Shaping a nanobody against a Planctomycetota pilus assembly protein

The starting design is a 124-residue nanobody with no reliably predicted position on its target, a pilus assembly protein from Planctomycetota (possibly just one domain of it). All structures and binding changes here are computed, and none has been measured.

Target: MAVVSPLLFAMLFGIIEYGWVFSVRQTLTTAAREGARLASLPGSSESQVQQRVNEVVGPLGLAGVVRTQLTRSTIDEPTENLRVWVHYGDVTLVGQFFGSTNFNLEAVCSMRKEGMD

Starting nanobody: QVQLQESGGGLEQAGDSLRLSCAASGLTSSNSDAGWFRQAPGKEREFVAYIDWRDGETYYTNSVKGRFTISRDNAKNTVYLQMNSLKPEDTAVYYCARMESRGLINSEGNYDYWGQGTQVTVSS

The predicted pose of the binder on its target:
């Protein structure tokens, strides 16, 4: 047990951290897509978009650390842009043992505003 | 008890510059983002600027982009709004706000703490 245990734990924690980060990235991507889709609909409100993002990220416990930025369409840029992100240091399980945690995990989705002719 | 105090408002001429300050007290955590809002006479309060607490990322409403700059001094728990190239339509009561709950950065409903406001008047 003694000679290989530190290596096995490092591999285990690496697999766990990678799987977790992957789950976080997929959840942010889904939240950005679902939020942007909702924002692209006529009459959608900012509170509805935020509620949808919270619903998507809530199962992973991210609602308290996630940030969103909704850039509304204009005449010159008829797209709704939703950016959803977290700071990696706020969500990491063991990432500090593998490197810096001072960066963001984010997803961005843009969708053309519907019905705005 | 979190308290926000704006200062630096006043009467300026179009084209001049003005710097607003917002000092915070009672914050036990440095994890609050900051924003500025303004309310012109007879209008609803509107978003002006936002700054991220940790990385300093900023976002502005389109009407002030390129003219206004939000900044912060974490050591003093103070947020600044540098307003350049002032226009008469910038006349409003300016409020600073802090957001501990994450969410949309340009929605006033997501900001938890507000200051009392400082009047900025821009004459032609």
């Amino acid at each position: 047990m003694a000679v290989v245990s530190p290596l096995l734990f490092a591999m285990l924690f690496g697999i766990i951290e990678y799987g977790w980060v992957f789950s976080v990235r997929q959840t942010l991507t889904t939240a950005a897509r679902e939020g942007a889709r909702l924002a692209s609909l006529p009459g959608s409100s900012e509170s509805q978009v935020q509620q949808r993002v919270n619903e998507v990220v809530g199962p992973l416990g991210l609602a308290g650390v996630v940030r969103t930025q909704l850039t509304r369409s204009t005449i010159d840029e008829p797209t709704e842009n939703l950016r959803v992100w977290v700071h990696y240091g706020d969500v990491t399980l063991v990432g500090q043992f593998f490197g810096s945690t001072n960066f963001n995990l984010e997803a961005v989705c843009s969708m053309r505003k519907e019905g705005m002719d | 008890q979190v308290q926000l105090q704006e200062s630096g408002g006043g009467l300026e001429q179009a084209g001049d510059s003005l710097r607003l300050s917002c000092a915070a007290s009672g914050l036990t955590s440095s994890n609050s983002d900051a924003g500025w809002f303004r309310q012109a006479p007879g209008k609803e309060r509107e978003f002006v600027a936002y700054i991220d607490w940790r990385d300093g990322e900023t976002y502005y409403t389109n009407s002030v982009k390129g003219r206004f700059t939000i900044s912060r001094d974490n050591a003093k728990n103070t947020v600044y709004l540098q307003m350049n190239s002032l226009k008469p339509e910038d006349t409003a009561v300016y409020y600073c706000a802090r957001m501990e709950s994450r969410g949309l950065i340009n929605s006033e409903g997501n900001y938890d703490y507000w200051g009392q406001g400082t009047q900025v008047t821009v004459s032609s």

Residues are numbered sequentially along each chain, not by an antibody scheme. Every substitution is in the binder and is made on the running best.

1. Q: Binder Arg102, in the CDR3 loop, has no settled contacts. What does Arg102Tyr do? A: It ranks higher and becomes the running best. A pose emerges, with the tyrosine lying against target Val65 and Arg67 and hydrogen bonding to the latter. Its ring may help the loop settle at this early stage.

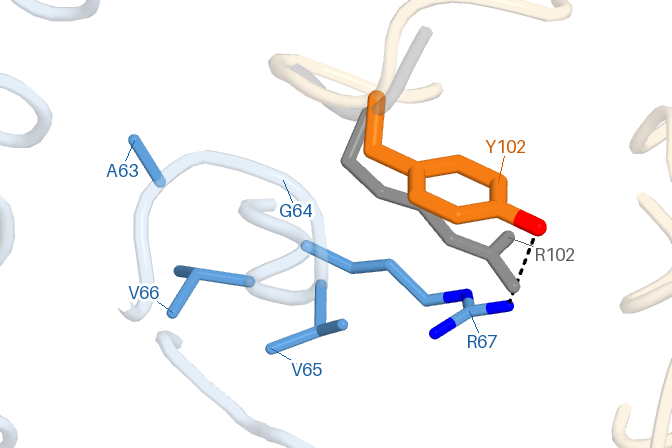
Arg102Tyr near target Gly64, Val65 and Arg67, with the old side chain gray, the new one orange and target residues blue. In every panel, a dashed line is a polar contact in that particular model; the description keeps to bonds found in a majority of the models.

2. Q: Binder Leu104 in CDR3 touches target Glu46, Gln50, Thr68 and Gln69, with backbone hydrogen bonds to Gln50 and Thr68. How does Leu104Met fare? A: It is predicted to be helpful and is kept. Methionine retains both bonds and nestles against target Glu46, Val49 and Leu70. Its flexible, unbranched chain probably reaches further between helix and strand.

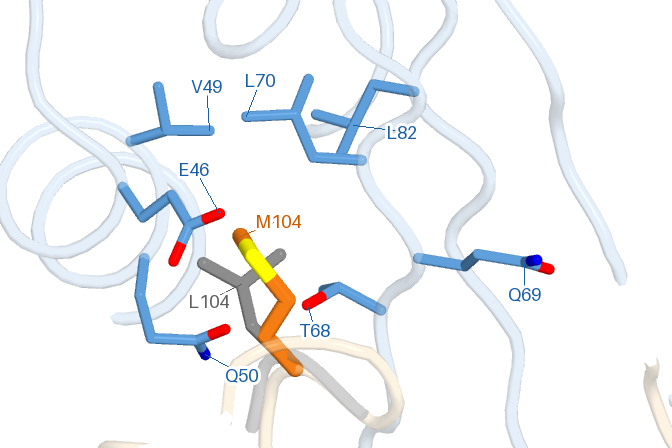
Leu104Met among target Glu46, Val49, Gln50 and Leu70.

3. Q: With binder Met104 against target Glu46, Val49 and Leu70, what comes of Met104Tyr? A: The design ranks far lower, so methionine stays. No reliable pose remains, suggesting that a broad, rigid ring does not fit here.

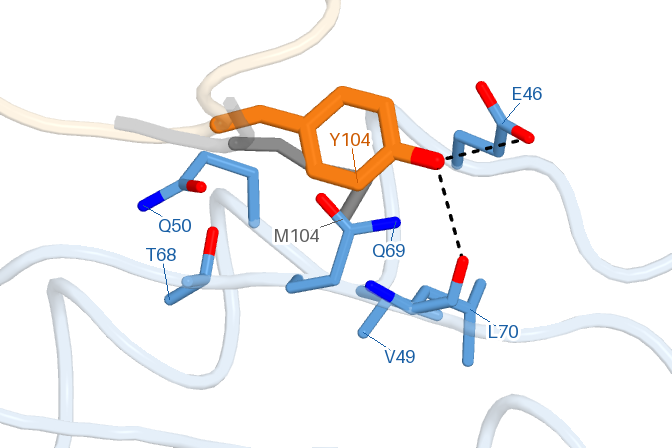
Met104Tyr beside target Glu46, Val49 and Leu70.

4. Q: Binder Ser101 in CDR3 makes no lasting target contact. Does Ser101Gly matter? A: It is predicted to be harmless but no better, and is not kept. Glycine makes no steady contact either, and new hydrogen bonds elsewhere, to target His87 and Val66, bring no net gain.

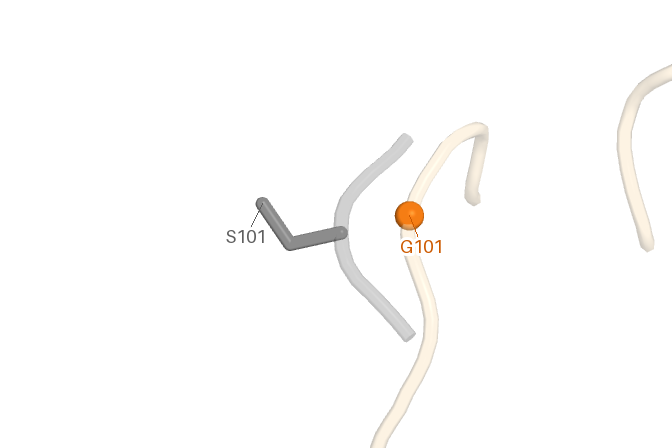
Ser101Gly, with no target residue close enough to draw.

5. Q: Met104Ile replaces the binder side chain that meets target Glu46, Val49 and Leu70. What follows? A: It is expected to hurt and is dropped. The backbone bonds survive, but isoleucine touches target Glu46 and Gln50 and misses Val49 and Leu70. The shorter, branched chain seems to lack the reach.

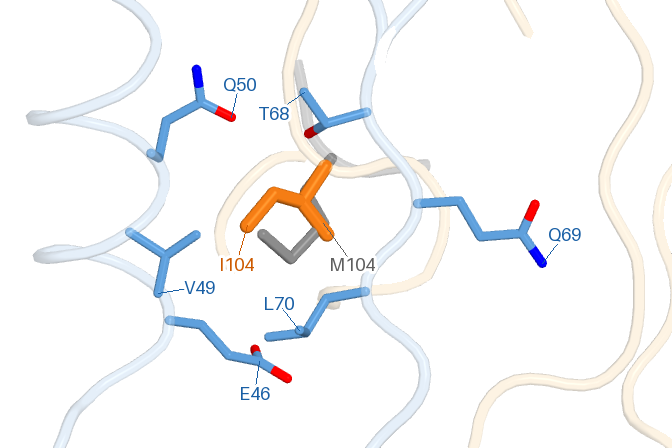
Met104Ile with target Glu46, Val49, Gln50 and Leu70.

6. Q: Binder Tyr102 rests on target Gly64, Val65 and Arg67, while binder Asn106 touches target Gln69 and hydrogen bonds to the Leu70 backbone. What about Tyr102Arg + Asn106Leu? A: The pair ranks far lower and is discarded. The pose becomes uncertain. Leucine cannot make asparagine's side-chain bond, but this step cannot separate the two substitutions.

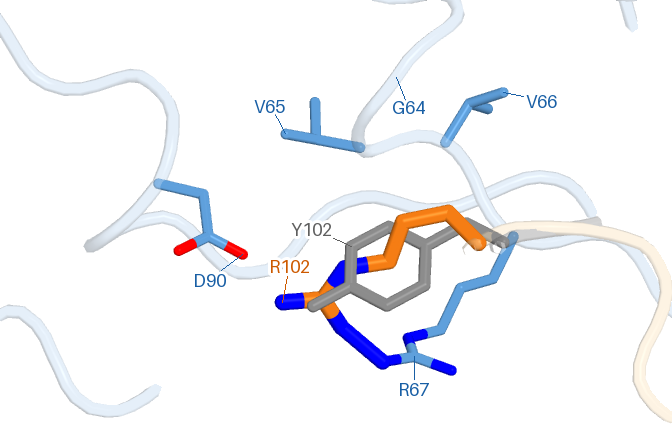
Tyr102Arg near target Gly64, Val65 and Arg67.

7. Q: Binder Gly103 in CDR3 pairs backbone to backbone with target Thr68. What is the effect of Gly103Lys? A: It is predicted to be harmful, and glycine remains. Lysine only grazes target Gln50, Val66, Arg67 and Thr68, and both it and binder Met104 lack the earlier backbone bonds to Thr68. A side chain probably disrupts the close pairing.

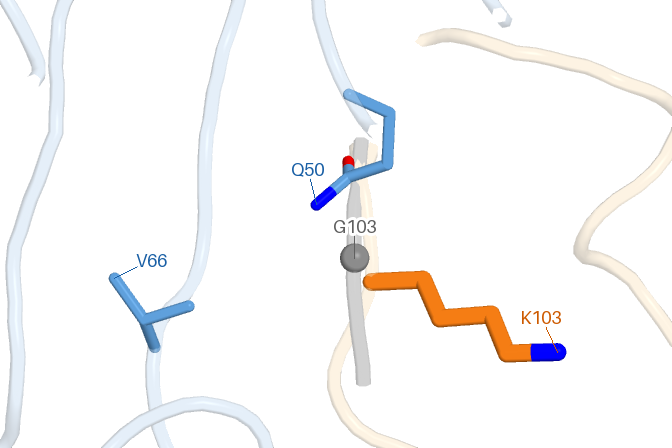
Gly103Lys next to target Gln50 and Val66.

8. Q: In CDR2, binder Tyr50 hydrogen bonds to target Arg67. How does Tyr50Arg compare? A: It ranks lower and is set aside. The new arginine sits near target Arg83, which loses its contacts with binder Tyr59. Repulsion between the positive charges is a likely cause.

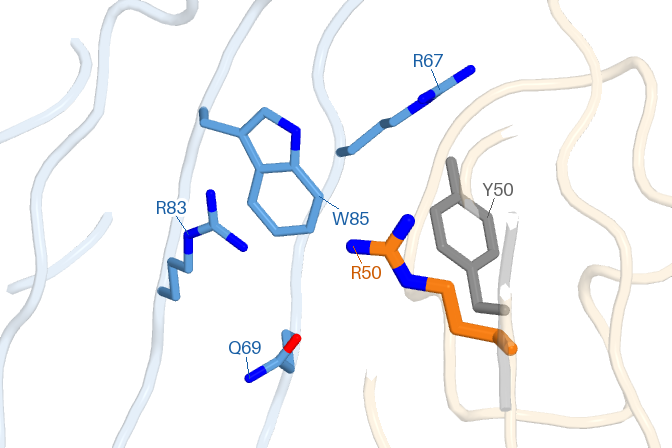
Tyr50Arg facing target Arg67, Arg83 and Trp85.

9. Q: Binder Met99 in CDR3 has no steady partner on the target. What does Met99Phe bring? A: It is expected to help and joins the running best. The ring only brushes target Arg67. Binder Gly103 gains a backbone bond to target Val66 while binder Met104 loses one to Thr68, so the benefit may come indirectly, through loop shape.

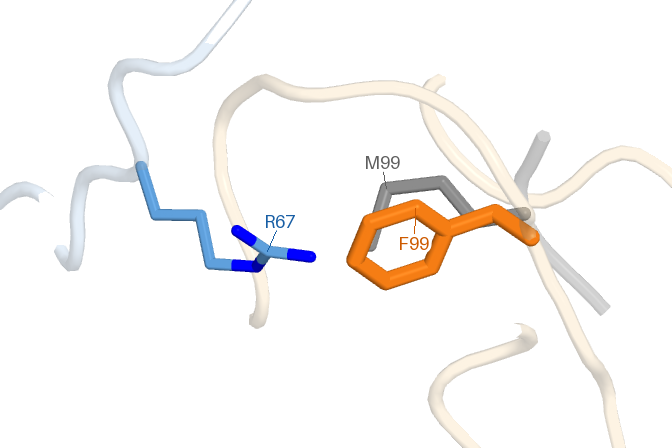
Met99Phe beside target Arg67.

10. Q: Binder Gly103 now bonds to the backbones of target Val66 and Thr68. Where does Gly103Asn lead? A: The design ranks far lower, and glycine stays. The model finds no dependable pose. Even a modest side chain appears to crowd this spot or disturb the backbone's shape.

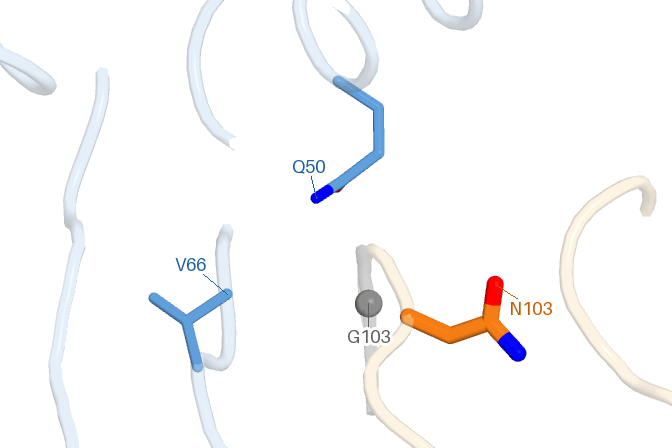
Gly103Asn next to target Gln50 and Val66.

11. Q: Binder Asp52 in CDR2 only skims target Arg67. What happens with Asp52Tyr? A: It ranks about level, so aspartate is retained. Tyrosine does rest against Arg67, but the added contact yields no predicted gain.

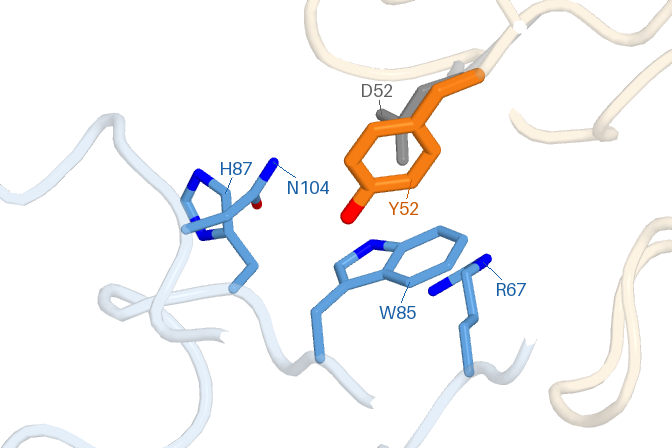
Asp52Tyr near target Arg67, Trp85 and His87.

12. Q: Binder Arg54 in CDR2 touches and hydrogen bonds to target His87 and forms a salt bridge with Asp90. Binder Asn106 bonds to the target's Leu70 backbone. How does Arg54Ile + Asn106Asp do? A: The pair ranks higher and is carried forward. Isoleucine lies against target His87, Asn102, Phe103 and Asn104, and binder Tyr50 and Asp52 gain contacts with target Trp85. The new aspartate sits near target Glu46, a like charge. Snugger CDR2 packing may outweigh that repulsion, though neither substitution is tried alone.

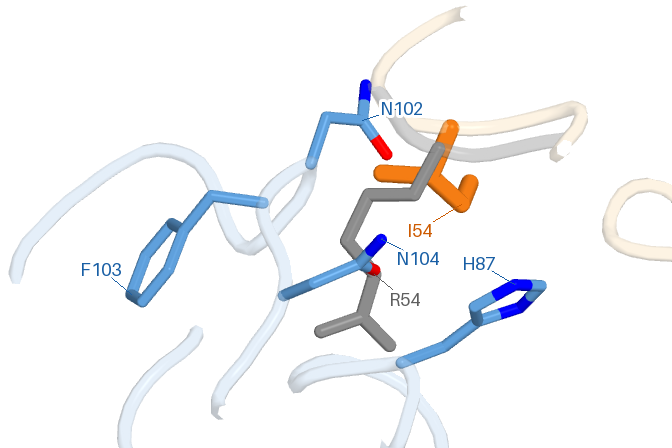
Arg54Ile with target His87, Asn102, Phe103 and Asn104, the old binder laid onto the new pose.

13. Q: Binder Tyr102 now covers target Ala63, Gly64 and Val65. What does Tyr102Arg do by itself? A: It is predicted to be harmless, without a gain, so tyrosine stays. Arginine still lies on Gly64 and Val65, suggesting the ring is dispensable by now. That casts suspicion on Asn106Leu in step 6, although the surrounding design has since changed.

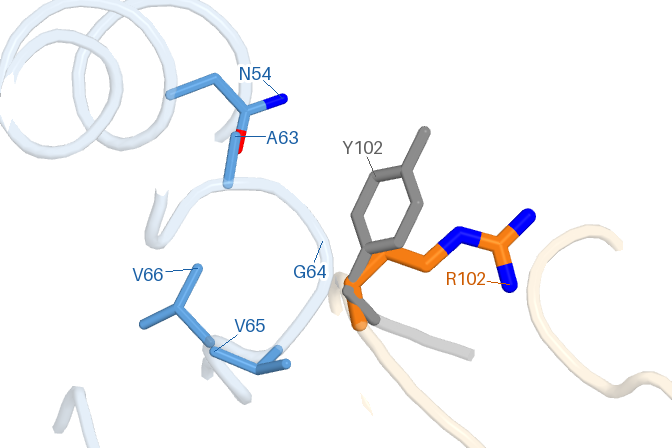
Tyr102Arg beside target Ala63, Gly64 and Val65.

14. Q: With binder Gly103 still paired to target Val66 and Thr68, what results from Gly103Arg? A: It is expected to hurt badly and is rejected. Both backbone bonds give way to glancing contacts with target Gln50, Val66, Arg67 and Thr68. Again, there seems to be no room for a side chain.

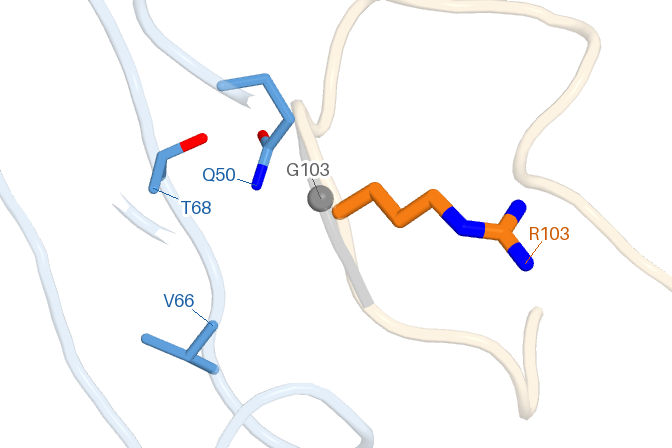
Gly103Arg near target Gln50, Val66 and Thr68.

15. Q: Binder Asp52 now hydrogen bonds to target Trp85, His87 and Asn104, and binder Gly103 to target Val66 and Thr68. What of Asp52Glu + Gly103Asp? A: Together they rank far lower, and neither is kept. No clear pose survives. Losing the glycine could suffice, given earlier steps, so the longer glutamate's effect is unknown.

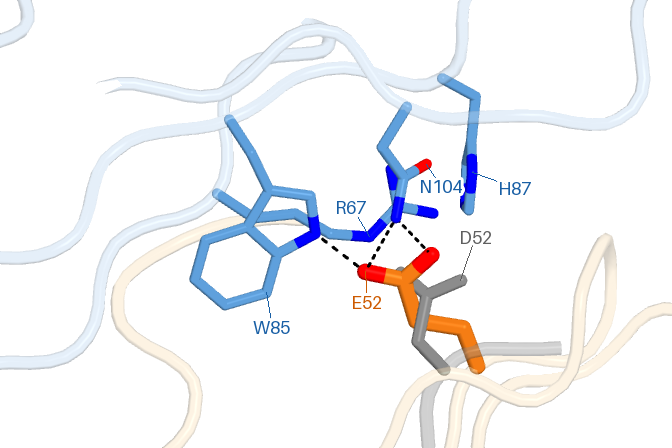
Asp52Glu facing target Trp85, His87 and Asn104.

16. Q: Binder Glu100 in CDR3 has no persistent target contact. Does Glu100Arg make a difference? A: It ranks higher and is adopted. Arginine has no steady contact either, so direct contacts do not explain the gain. Elsewhere, binder Tyr59 meets target Trp85 and the backbone of binder Ser101 bonds to target Arg67, perhaps reflecting a shift in the loop.

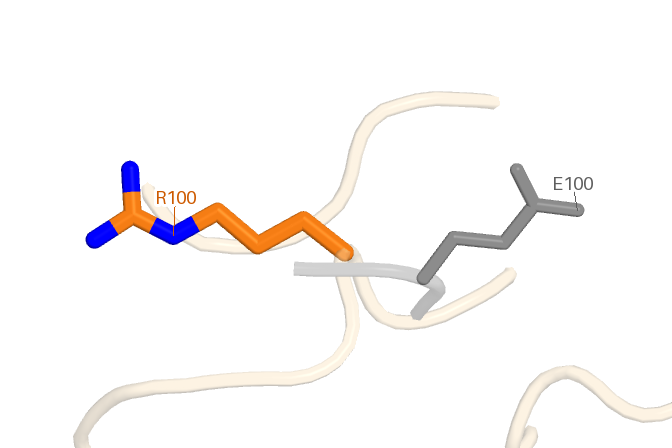
Glu100Arg, with no target residue near enough to draw.

The overall best carries Arg54Ile + Met99Phe + Glu100Arg + Arg102Tyr + Leu104Met + Asn106Asp. It ranks far higher than the start, and its interface is predicted with confidence.

Final nanobody: QVQLQESGGGLEQAGDSLRLSCAASGLTSSNSDAGWFRQAPGKEREFVAYIDWIDGETYYTNSVKGRFTISRDNAKNTVYLQMNSLKPEDTAVYYCARFRSYGMIDSEGNYDYWGQGTQVTVSS

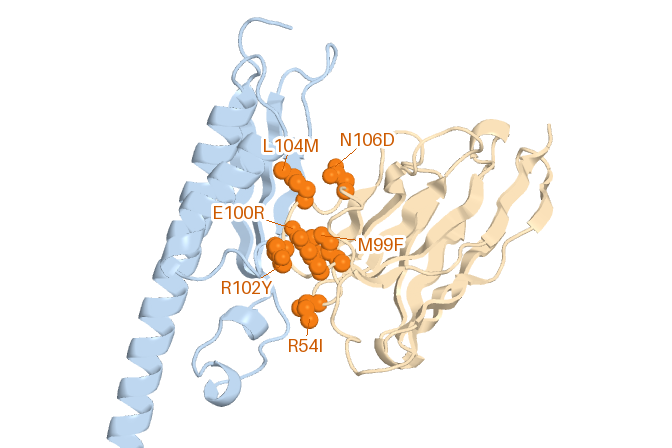
The final complex, with the target pale blue, the binder pale orange and side chains that differ from the start as orange spheres.

For this target, the predictions favor a CDR3 that pairs its backbone with target Val66 and Thr68, through binder Gly103 and Ile105. Binder position 103 wants glycine, and 104 a long, flexible, nonpolar chain such as methionine to reach target Val49 and Leu70. Binder Phe99 and Asp33 meet target Arg67 by packing and a salt bridge, and arginine is preferred to glutamate at binder position 100. Binder position 102 accepts tyrosine or arginine once the interface is established.

In CDR2, the modelled interface uses aromatic Tyr50 and Tyr59 against target Trp85, hydrogen bonds from binder Asp52 and Asp55, and nonpolar binder Ile54 against target His87 and Phe103. The predictions argue against a side chain at binder position 103, a bulky ring or short branched chain at 104, and a positive charge at 50, close to target Arg83.